Student: The target is a putative pre-16S rRNA nuclease from Planctomycetota, perhaps only one domain of it. Its sequence is: MATARFIGIDYGVRRIGVAVADAETRIAVPLATLNGRNDVTRDARAMADLGEREAAGSFVVGLPLNMDGSDSLQTTLTRRFAAELERLSGRPVHLHDERLSSFAAEGVMDEAGVRTRDRKGLADRIAAQKILQAFLDAGS
The binder is an 85-residue minibinder, and it starts as: NDEDLVFNLEEIELFISAVPKLSKRKKKQVRRQVRRLRKRGEPLTIKKAMSTVKFKDPKVKRRVELHMKLYRREIKRQREERRAQ

In silico complex, binder last:
């Protein structure tokens, strides 16, 4: 039986955080940060290509709802990104509710004694890992 | 197998931030240990970075150790993939 991977995504217009997990182990690790092109279709195509290289069976995209559960502008863009990704990749895309997440990477940026948050998108990769891990934990 | 894999600062910080079941206090301990290793010029391995942390719950310990193993594997795979490109 072929084993598929999950790809976790923290979508943003400037940066897109990416994490990966094997379906067998269900342990998410950070993978990459992509530069956003402020173009949903271009971003989705780049992610579909990455997913192919990483043998993605499905994707998990964090959904940044307002606290009251309504869509923000970012939520709307994220839904469009997810729809395009599903169309372009041919793989299921799951939306994961990010409300009340306490996994923000702010402490990471200062606690290492090195200012690395803006370099290489470290916080975005961590956020993607947290999104993916929460999704996988809920399905156990 | 690869307990001696050496990480750069970015890679070890990603590990610390992503490791499951590690409290803020324990993450501070690990980061403090990383700073010591760097000041002494010692290689940054997960084994050395995590050496000051103890887990009371064996289920937590096993989950963390599995994450350590899988993270090492993924970093090796990414380095190997970059060389092939």
């Amino acid at each position: 039986m072929a084993t598929a991977r999950f790809i976790g995504i923290d979508y943003g217009v400037r940066r897109i955080g990416v994490a990966v997990a094997d379906a067998e182990t269900r342990i998410a690790v950070p993978l990459a940060t992509l530069n956003g092109r402020n173009d949903v279709t271009r971003d989705a195509r780049a992610m579909a290509d990455l997913g192919e290289r990483e043998a993605a069976g499905s994707f998990v995209v964090g959904l940044p709802l307002n606290m009251d559960g309504s869509d923000s502008l970012q939520t709307t863009l994220t839904r469009r990104f997810a729809a395009e990704l599903e169309r372009l990749s041919g793989r299921p895309v799951h939306l994961h509710d990010e409300r009340l997440s306490s996994f923000a990477a702010e402490g990471v940026m200062d606690e290492a004694g090195v200012r690395t948050r803006d370099r290489k998108g470290l916080a975005d990769r961590i956020a993607a890992q947290k999104i993916l891990q929460a999704f996988l934990d809920a399905g156990s | 197998n690869d307990e001696d894999l050496v990480f750069n600062l970015e890679e070890i910080e990603l590990f610390i931030s992503a490791v499951p079941k590690l409290s803020k206090r324990k993450k501070k301990q690990v980061r403090r240990q990383v700073r010591r290793l760097r000041k002494r010029g010692e290689p940054l391995t997960i084994k050395k970075a995590m050496s000051t942390v103890k887990f009371k719950d064996p289920k937590v310990k096993r989950r963390v150790e599995l994450h350590m193993k899988l993270y090492r594997r993924e970093i090796k795979r990414q380095r190997e993939e970059r060389r092939a490109q």
Where do the two meet?

Tutor: On the target, the site combines strand residues (Arg5, Val20, Asp22, Val29, Pro30, Leu31), the nearby loop residues Thr25, Ile27 and Ala28, and helix residues including Glu54, Glu111, Arg125, Ile126, Gln129, Lys130 and Asp137. So it has greasy patches ringed by charge. In the starting model, the binder's helix 1 lays Leu14 on Pro30, Leu122, Arg125 and Ile126. Helix 2 brings Arg31 and Arg35 to Glu111. Helix 4 runs along the strands, with Glu74 paired to Arg5 and Arg77 to Glu54. The structures are models, and each effect is likewise computed from interface scores; no experiment stands behind either.

Student: Start with L14F, in the middle of helix 1. What does that replacement do?

Tutor: It is inferior by the score, so the starting design remains the running best. Leu14 touches the target's Pro30, Leu122, Arg125 and Ile126; Phe14 keeps the first three but loses Ile126. Perhaps the bulkier ring fits this pocket less well than leucine does.

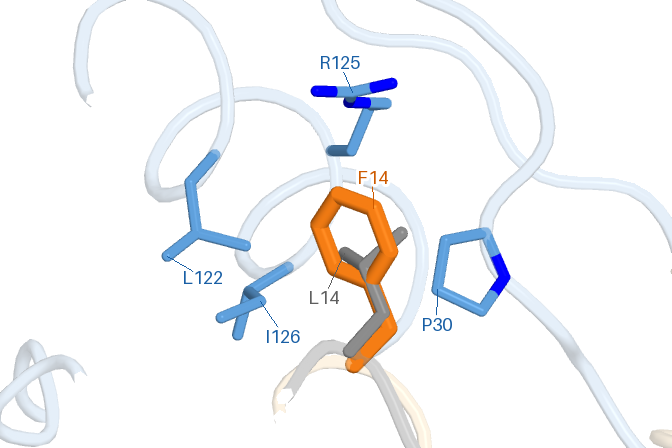
L14F, with the old side chain in gray, the new one in orange and the target's Pro30, Leu122, Arg125 and Ile126 in blue. Throughout, dashed lines are the polar contacts of just the one model drawn; the text goes by what most predictions agree on, which may be fewer bonds.

Student: Now H67F, on helix 4. Is a plain aromatic ring any different from histidine there?

Tutor: Yes, it scores far above the starting design and becomes the running best. His67 rests on the target's Ile27, while Phe67 rests on Val29. A likely reason is that phenylalanine is less polar and so suits this greasy strand better. Elsewhere in the model, the binder's Arg38 gains a salt bridge with the target's Glu111.

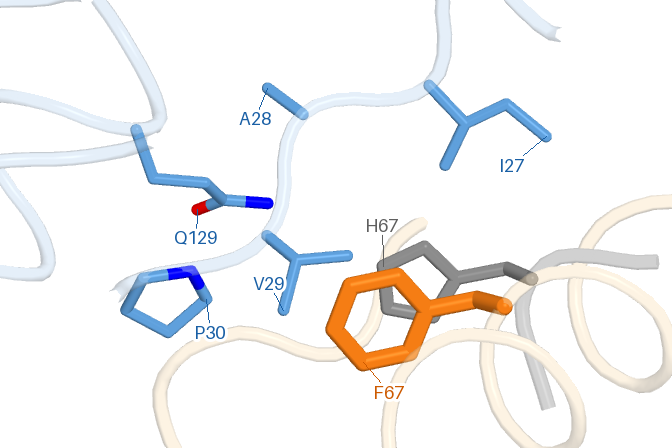
H67F beside the target's Ile27, Ala28, Val29, Pro30 and Gln129.

Student: With Phe67 in place, what about F67Y, which adds a hydroxyl to the ring?

Tutor: It is predicted to be harmless, scoring about level, and Phe67 is kept. Both rings lie against the target's Val29, which suggests that the aromatic ring matters more here than the hydroxyl. One backbone hydrogen bond, from the binder's Ala18 to the target's Gln129, drops out of the model without a clear cost.

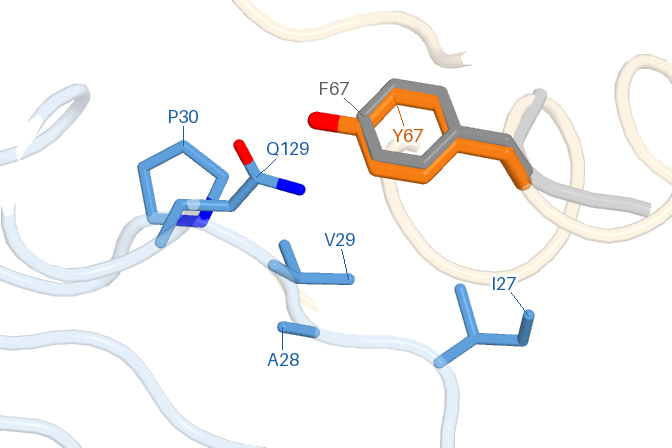
F67Y beside the target's Ile27, Ala28, Val29, Pro30 and Gln129.

Student: Back on helix 1, how does E10L fare, trading a charge for a greasy side chain?

Tutor: Very badly: the variant scores far below the running best, which stands. Glu10 makes a salt bridge with the target's Lys120 and also touches Leu122. Leu10 touches Met109 instead and, having no charge, cannot pair with the lysine. The binder's Arg38 also loses its salt bridge with Glu111, so the damage may not all come from position 10.

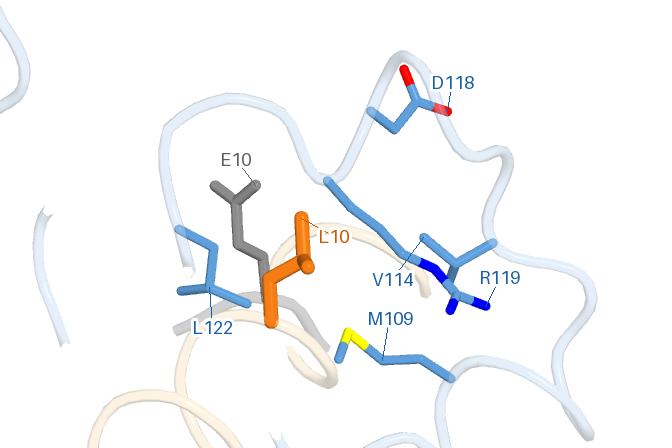
E10L, with the old binder laid onto the new pose, near the target's Met109, Val114, Asp118, Arg119 and Leu122.

Student: Next door is L9V, a slightly smaller greasy residue. Does the trimming matter?

Tutor: It is predicted to make no real difference, and the running best keeps Leu9. In that model Leu9 only grazes the target's Glu111, and Val9 has no lasting contact at all. There is little to lose, which may be why the score hardly moves.

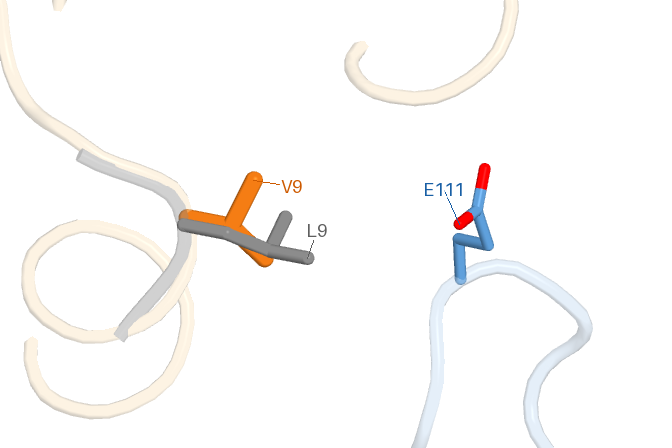
L9V near the target's Glu111.

Student: Then a double variant, A18L/F67I: a larger residue on helix 1 and a branched aliphatic one on helix 4.

Tutor: Together they are predicted to be strongly harmful, and neither is carried forward. Leu18 actually touches more of the target than Ala18 does, adding Val29 to Pro30 and Gln129, while Ile67 moves from Val29 to Ile27. The binder's Arg38 loses its salt bridge with Glu111, which may contribute. The pair cannot tell us which replacement is to blame.

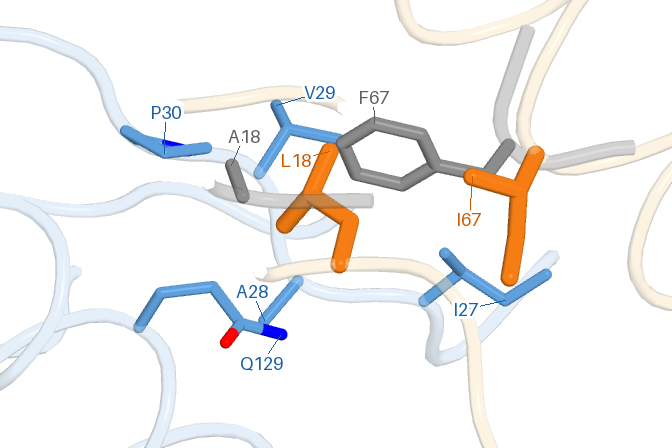
A18L and F67I near the target's Ile27, Ala28, Val29, Pro30 and Gln129.

Student: What about K27R on helix 2, which keeps the positive charge?

Tutor: This one is superior by the score and becomes the running best. The contacts don't explain why: Lys27 has only a slight brush with the target's Glu106, and Arg27 is modelled near Lys130, a like charge that should not help.

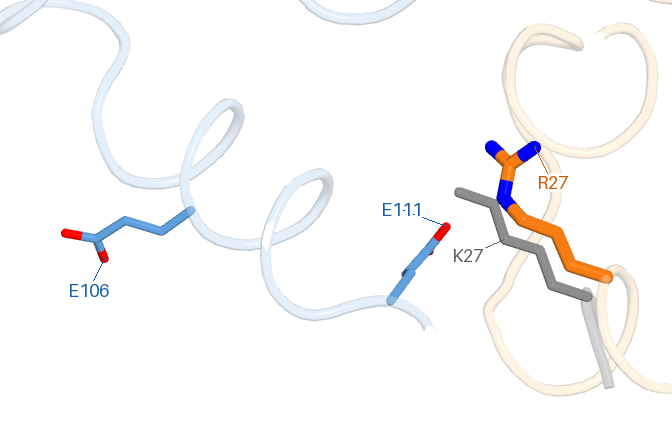
K27R near the target's Glu106 and Glu111.

Student: And Y71F on helix 4, which removes a hydroxyl?

Tutor: The score stays about where it is, so Tyr71 is retained. Tyr71 lightly meets the target's Val29 and Pro30, and Phe71 sits on Pro30. Since the ring is still there, it seems the hydroxyl adds little.

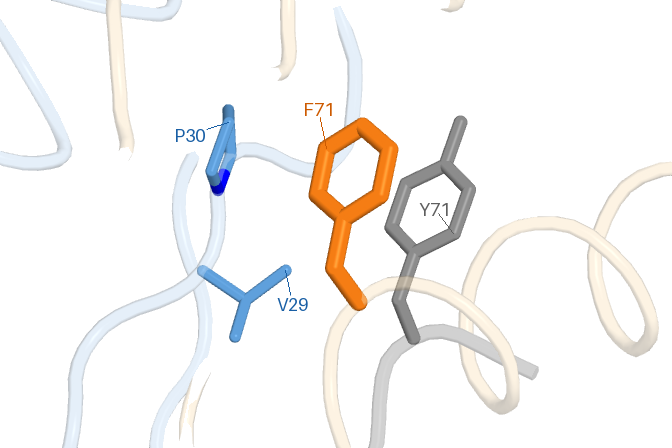
Y71F near the target's Val29 and Pro30.

Student: Position 18 again, this time alone: A18E.

Tutor: It is far inferior by the score, and Ala18 stays. Alanine sits against the target's Pro30, and its backbone hydrogen-bonds to Gln129. The model does not place Glu18 reliably, so its new contacts can't be read. A larger, charged side chain is probably a poor replacement for a small nonpolar one against proline.

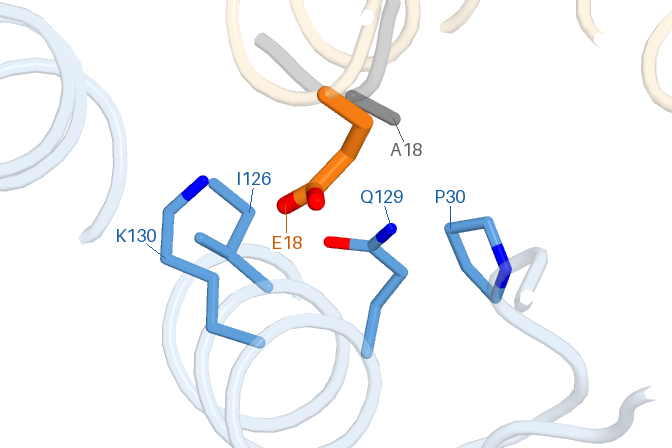
A18E near the target's Pro30, Ile126, Gln129 and Lys130.

Student: Glu74 on helix 4 lies between charges of both signs. What happens with E74K?

Tutor: The replacement is predicted to be harmful, and the running best is unchanged. Glu74 pairs with the target's Arg5, though it also sits near Glu54, a like charge. Lys74 still touches Val29 and Leu31 and gains a hydrogen bond to the backbone of Pro30, but the salt bridge is gone. Putting a positive charge where one had balanced Arg5 is the likely problem.

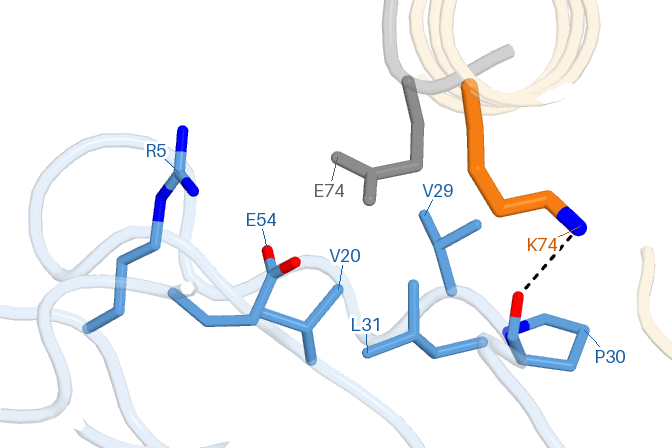
E74K near the target's Arg5, Val20, Val29, Pro30, Leu31 and Glu54.

Student: Here is another pair, S17F/E74V: an aromatic on helix 1 and a small greasy residue on helix 4.

Tutor: The pair scores above the running best and replaces it. Ser17 touches only the target's Ile126, whereas Phe17 reaches Val108, Glu111, Ala112, Arg115 and Ile126, and its backbone hydrogen-bonds to Lys130. Val74 gives up the salt bridge with Arg5 and keeps only Leu31. The larger greasy surface at 17 may outweigh that loss, but the whole pose shifts and the two replacements are never separated, so the credit is shared.

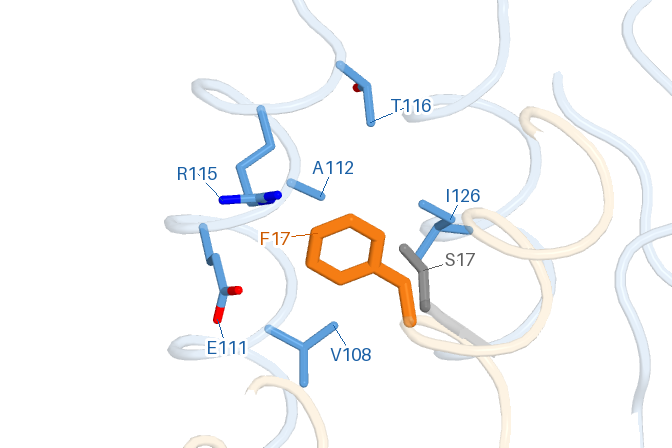
S17F, from the S17F/E74V variant, near the target's Val108, Glu111, Ala112, Arg115, Thr116 and Ile126.

Student: Now L5D, in the loop before helix 1.

Tutor: It is inferior by the score, and Leu5 remains. Neither residue has a steady contact with the target, so nothing at position 5 itself explains the drop. The binder's Glu13 does lose its salt bridge with the target's Arg115, but how that is linked to position 5 is unclear.

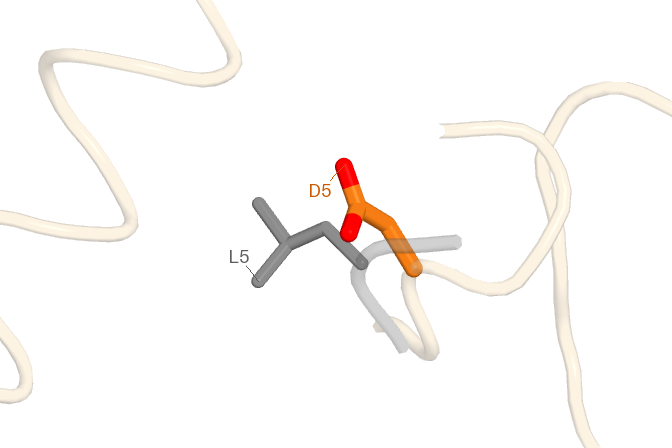
L5D, with no target residue close enough to be drawn.

Student: K24E, on helix 2, reverses a charge. With what effect?

Tutor: A harmful one, according to the prediction, so Lys24 is kept. Lysine barely reaches the target's Glu111, but Glu24 sets a second negative charge near it, and the two probably repel. Phe17 also loses its contacts with Val108, Glu111 and Arg115.

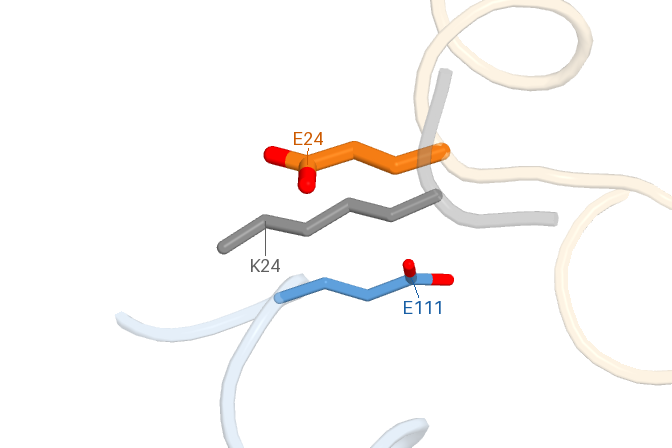
K24E near the target's Glu111.

Student: What does K21Y/V34I do, with one replacement in a loop and one on helix 2?

Tutor: It scores level with the running best, which stays as it is. Neither position has a steady contact with the target before or after, which fits the lack of effect.

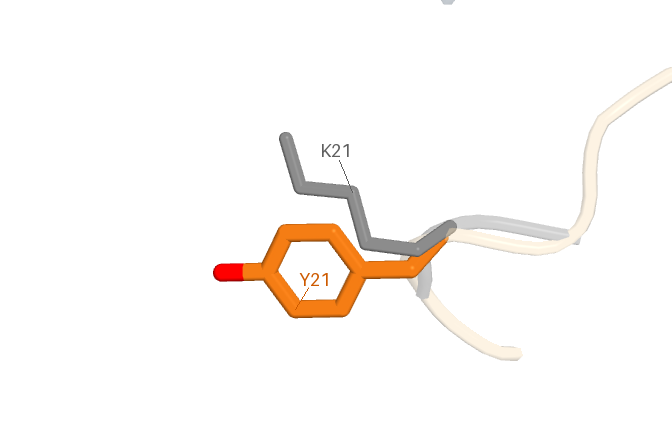
K21Y, from the K21Y/V34I variant, with no target residue close enough to be drawn.

Student: Could one replacement be hiding the other? Take K21Y alone.

Tutor: It too is predicted to be harmless, and is not carried forward. Tyr21 still doesn't settle on the target, though the backbone of the binder's Ala18 gains a hydrogen bond to Lys130.

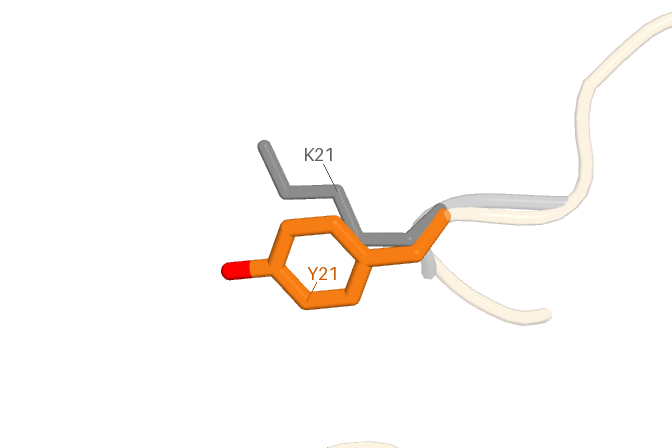
K21Y alone, with no target residue close enough to be drawn.

Student: And V34I alone?

Tutor: Again there is no clear change, and Val34 stays. So the pair was not masking opposite effects: each replacement is about neutral by itself, away from the target.

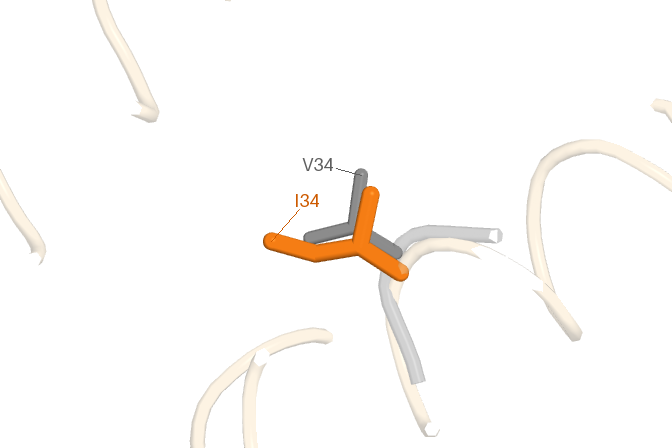
V34I alone, with no target residue close enough to be drawn.

Student: P20L, then, in the loop between helices 1 and 2?

Tutor: This variant scores below the running best, so Pro20 is kept. Neither residue has a steady contact with the target, and the contacts offer no explanation.

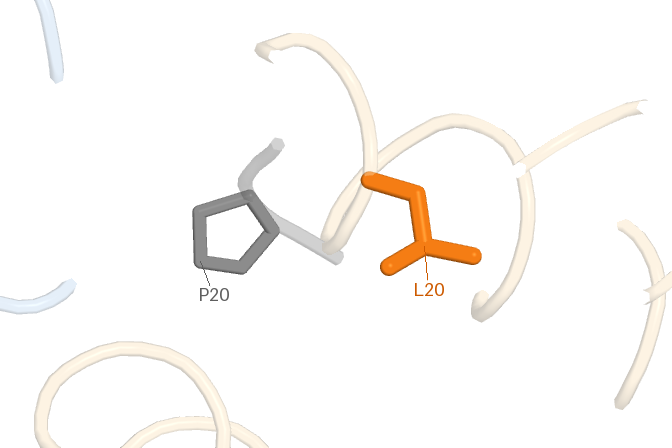
P20L, with no target residue close enough to be drawn.

Student: Which design ends up as the overall best?

Tutor: The one carrying H67F, K27R and S17F/E74V, which scores far above the start. Its sequence is: NDEDLVFNLEEIELFIFAVPKLSKRKRKQVRRQVRRLRKRGEPLTIKKAMSTVKFKDPKVKRRVELFMKLYRRVIKRQREERRAQ

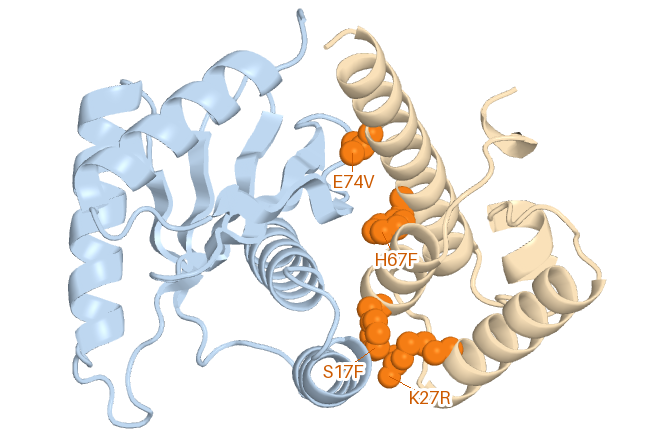
The whole final complex, with the target in pale blue, the binder in pale orange, and the changed side chains Phe17, Arg27, Phe67 and Val74 as orange spheres.

Student: So what does this target want from a binder?

Tutor: The predictions favor greasy side chains of the right size along helices 1 and 4. Position 14 prefers leucine to phenylalanine, against Pro30, Leu122, Arg125 and Ile126. Position 67 wants an aromatic ring by the strand: phenylalanine and tyrosine score alike, and both rank above histidine. Position 71 accepts either ring too. Position 18 should stay small; glutamate there is strongly disfavored, while leucine was tried only alongside F67I.

Charge should answer charge. Glu10 is worth keeping, and arginine is favored over lysine at 27, where the final model pairs it with Glu111. Avoid a negative charge at 24, near that same glutamate, and a lysine at 74, near Arg5. Phe17 and Val74 are favored as a pair, with their separate shares unknown.

Positions 9, 21 and 34 tolerate the modest changes tried. Leu5 and Pro20 are better left alone even though they don't touch the target, a reminder that contacts don't account for everything. Whether any of these designs really binds is still unknown.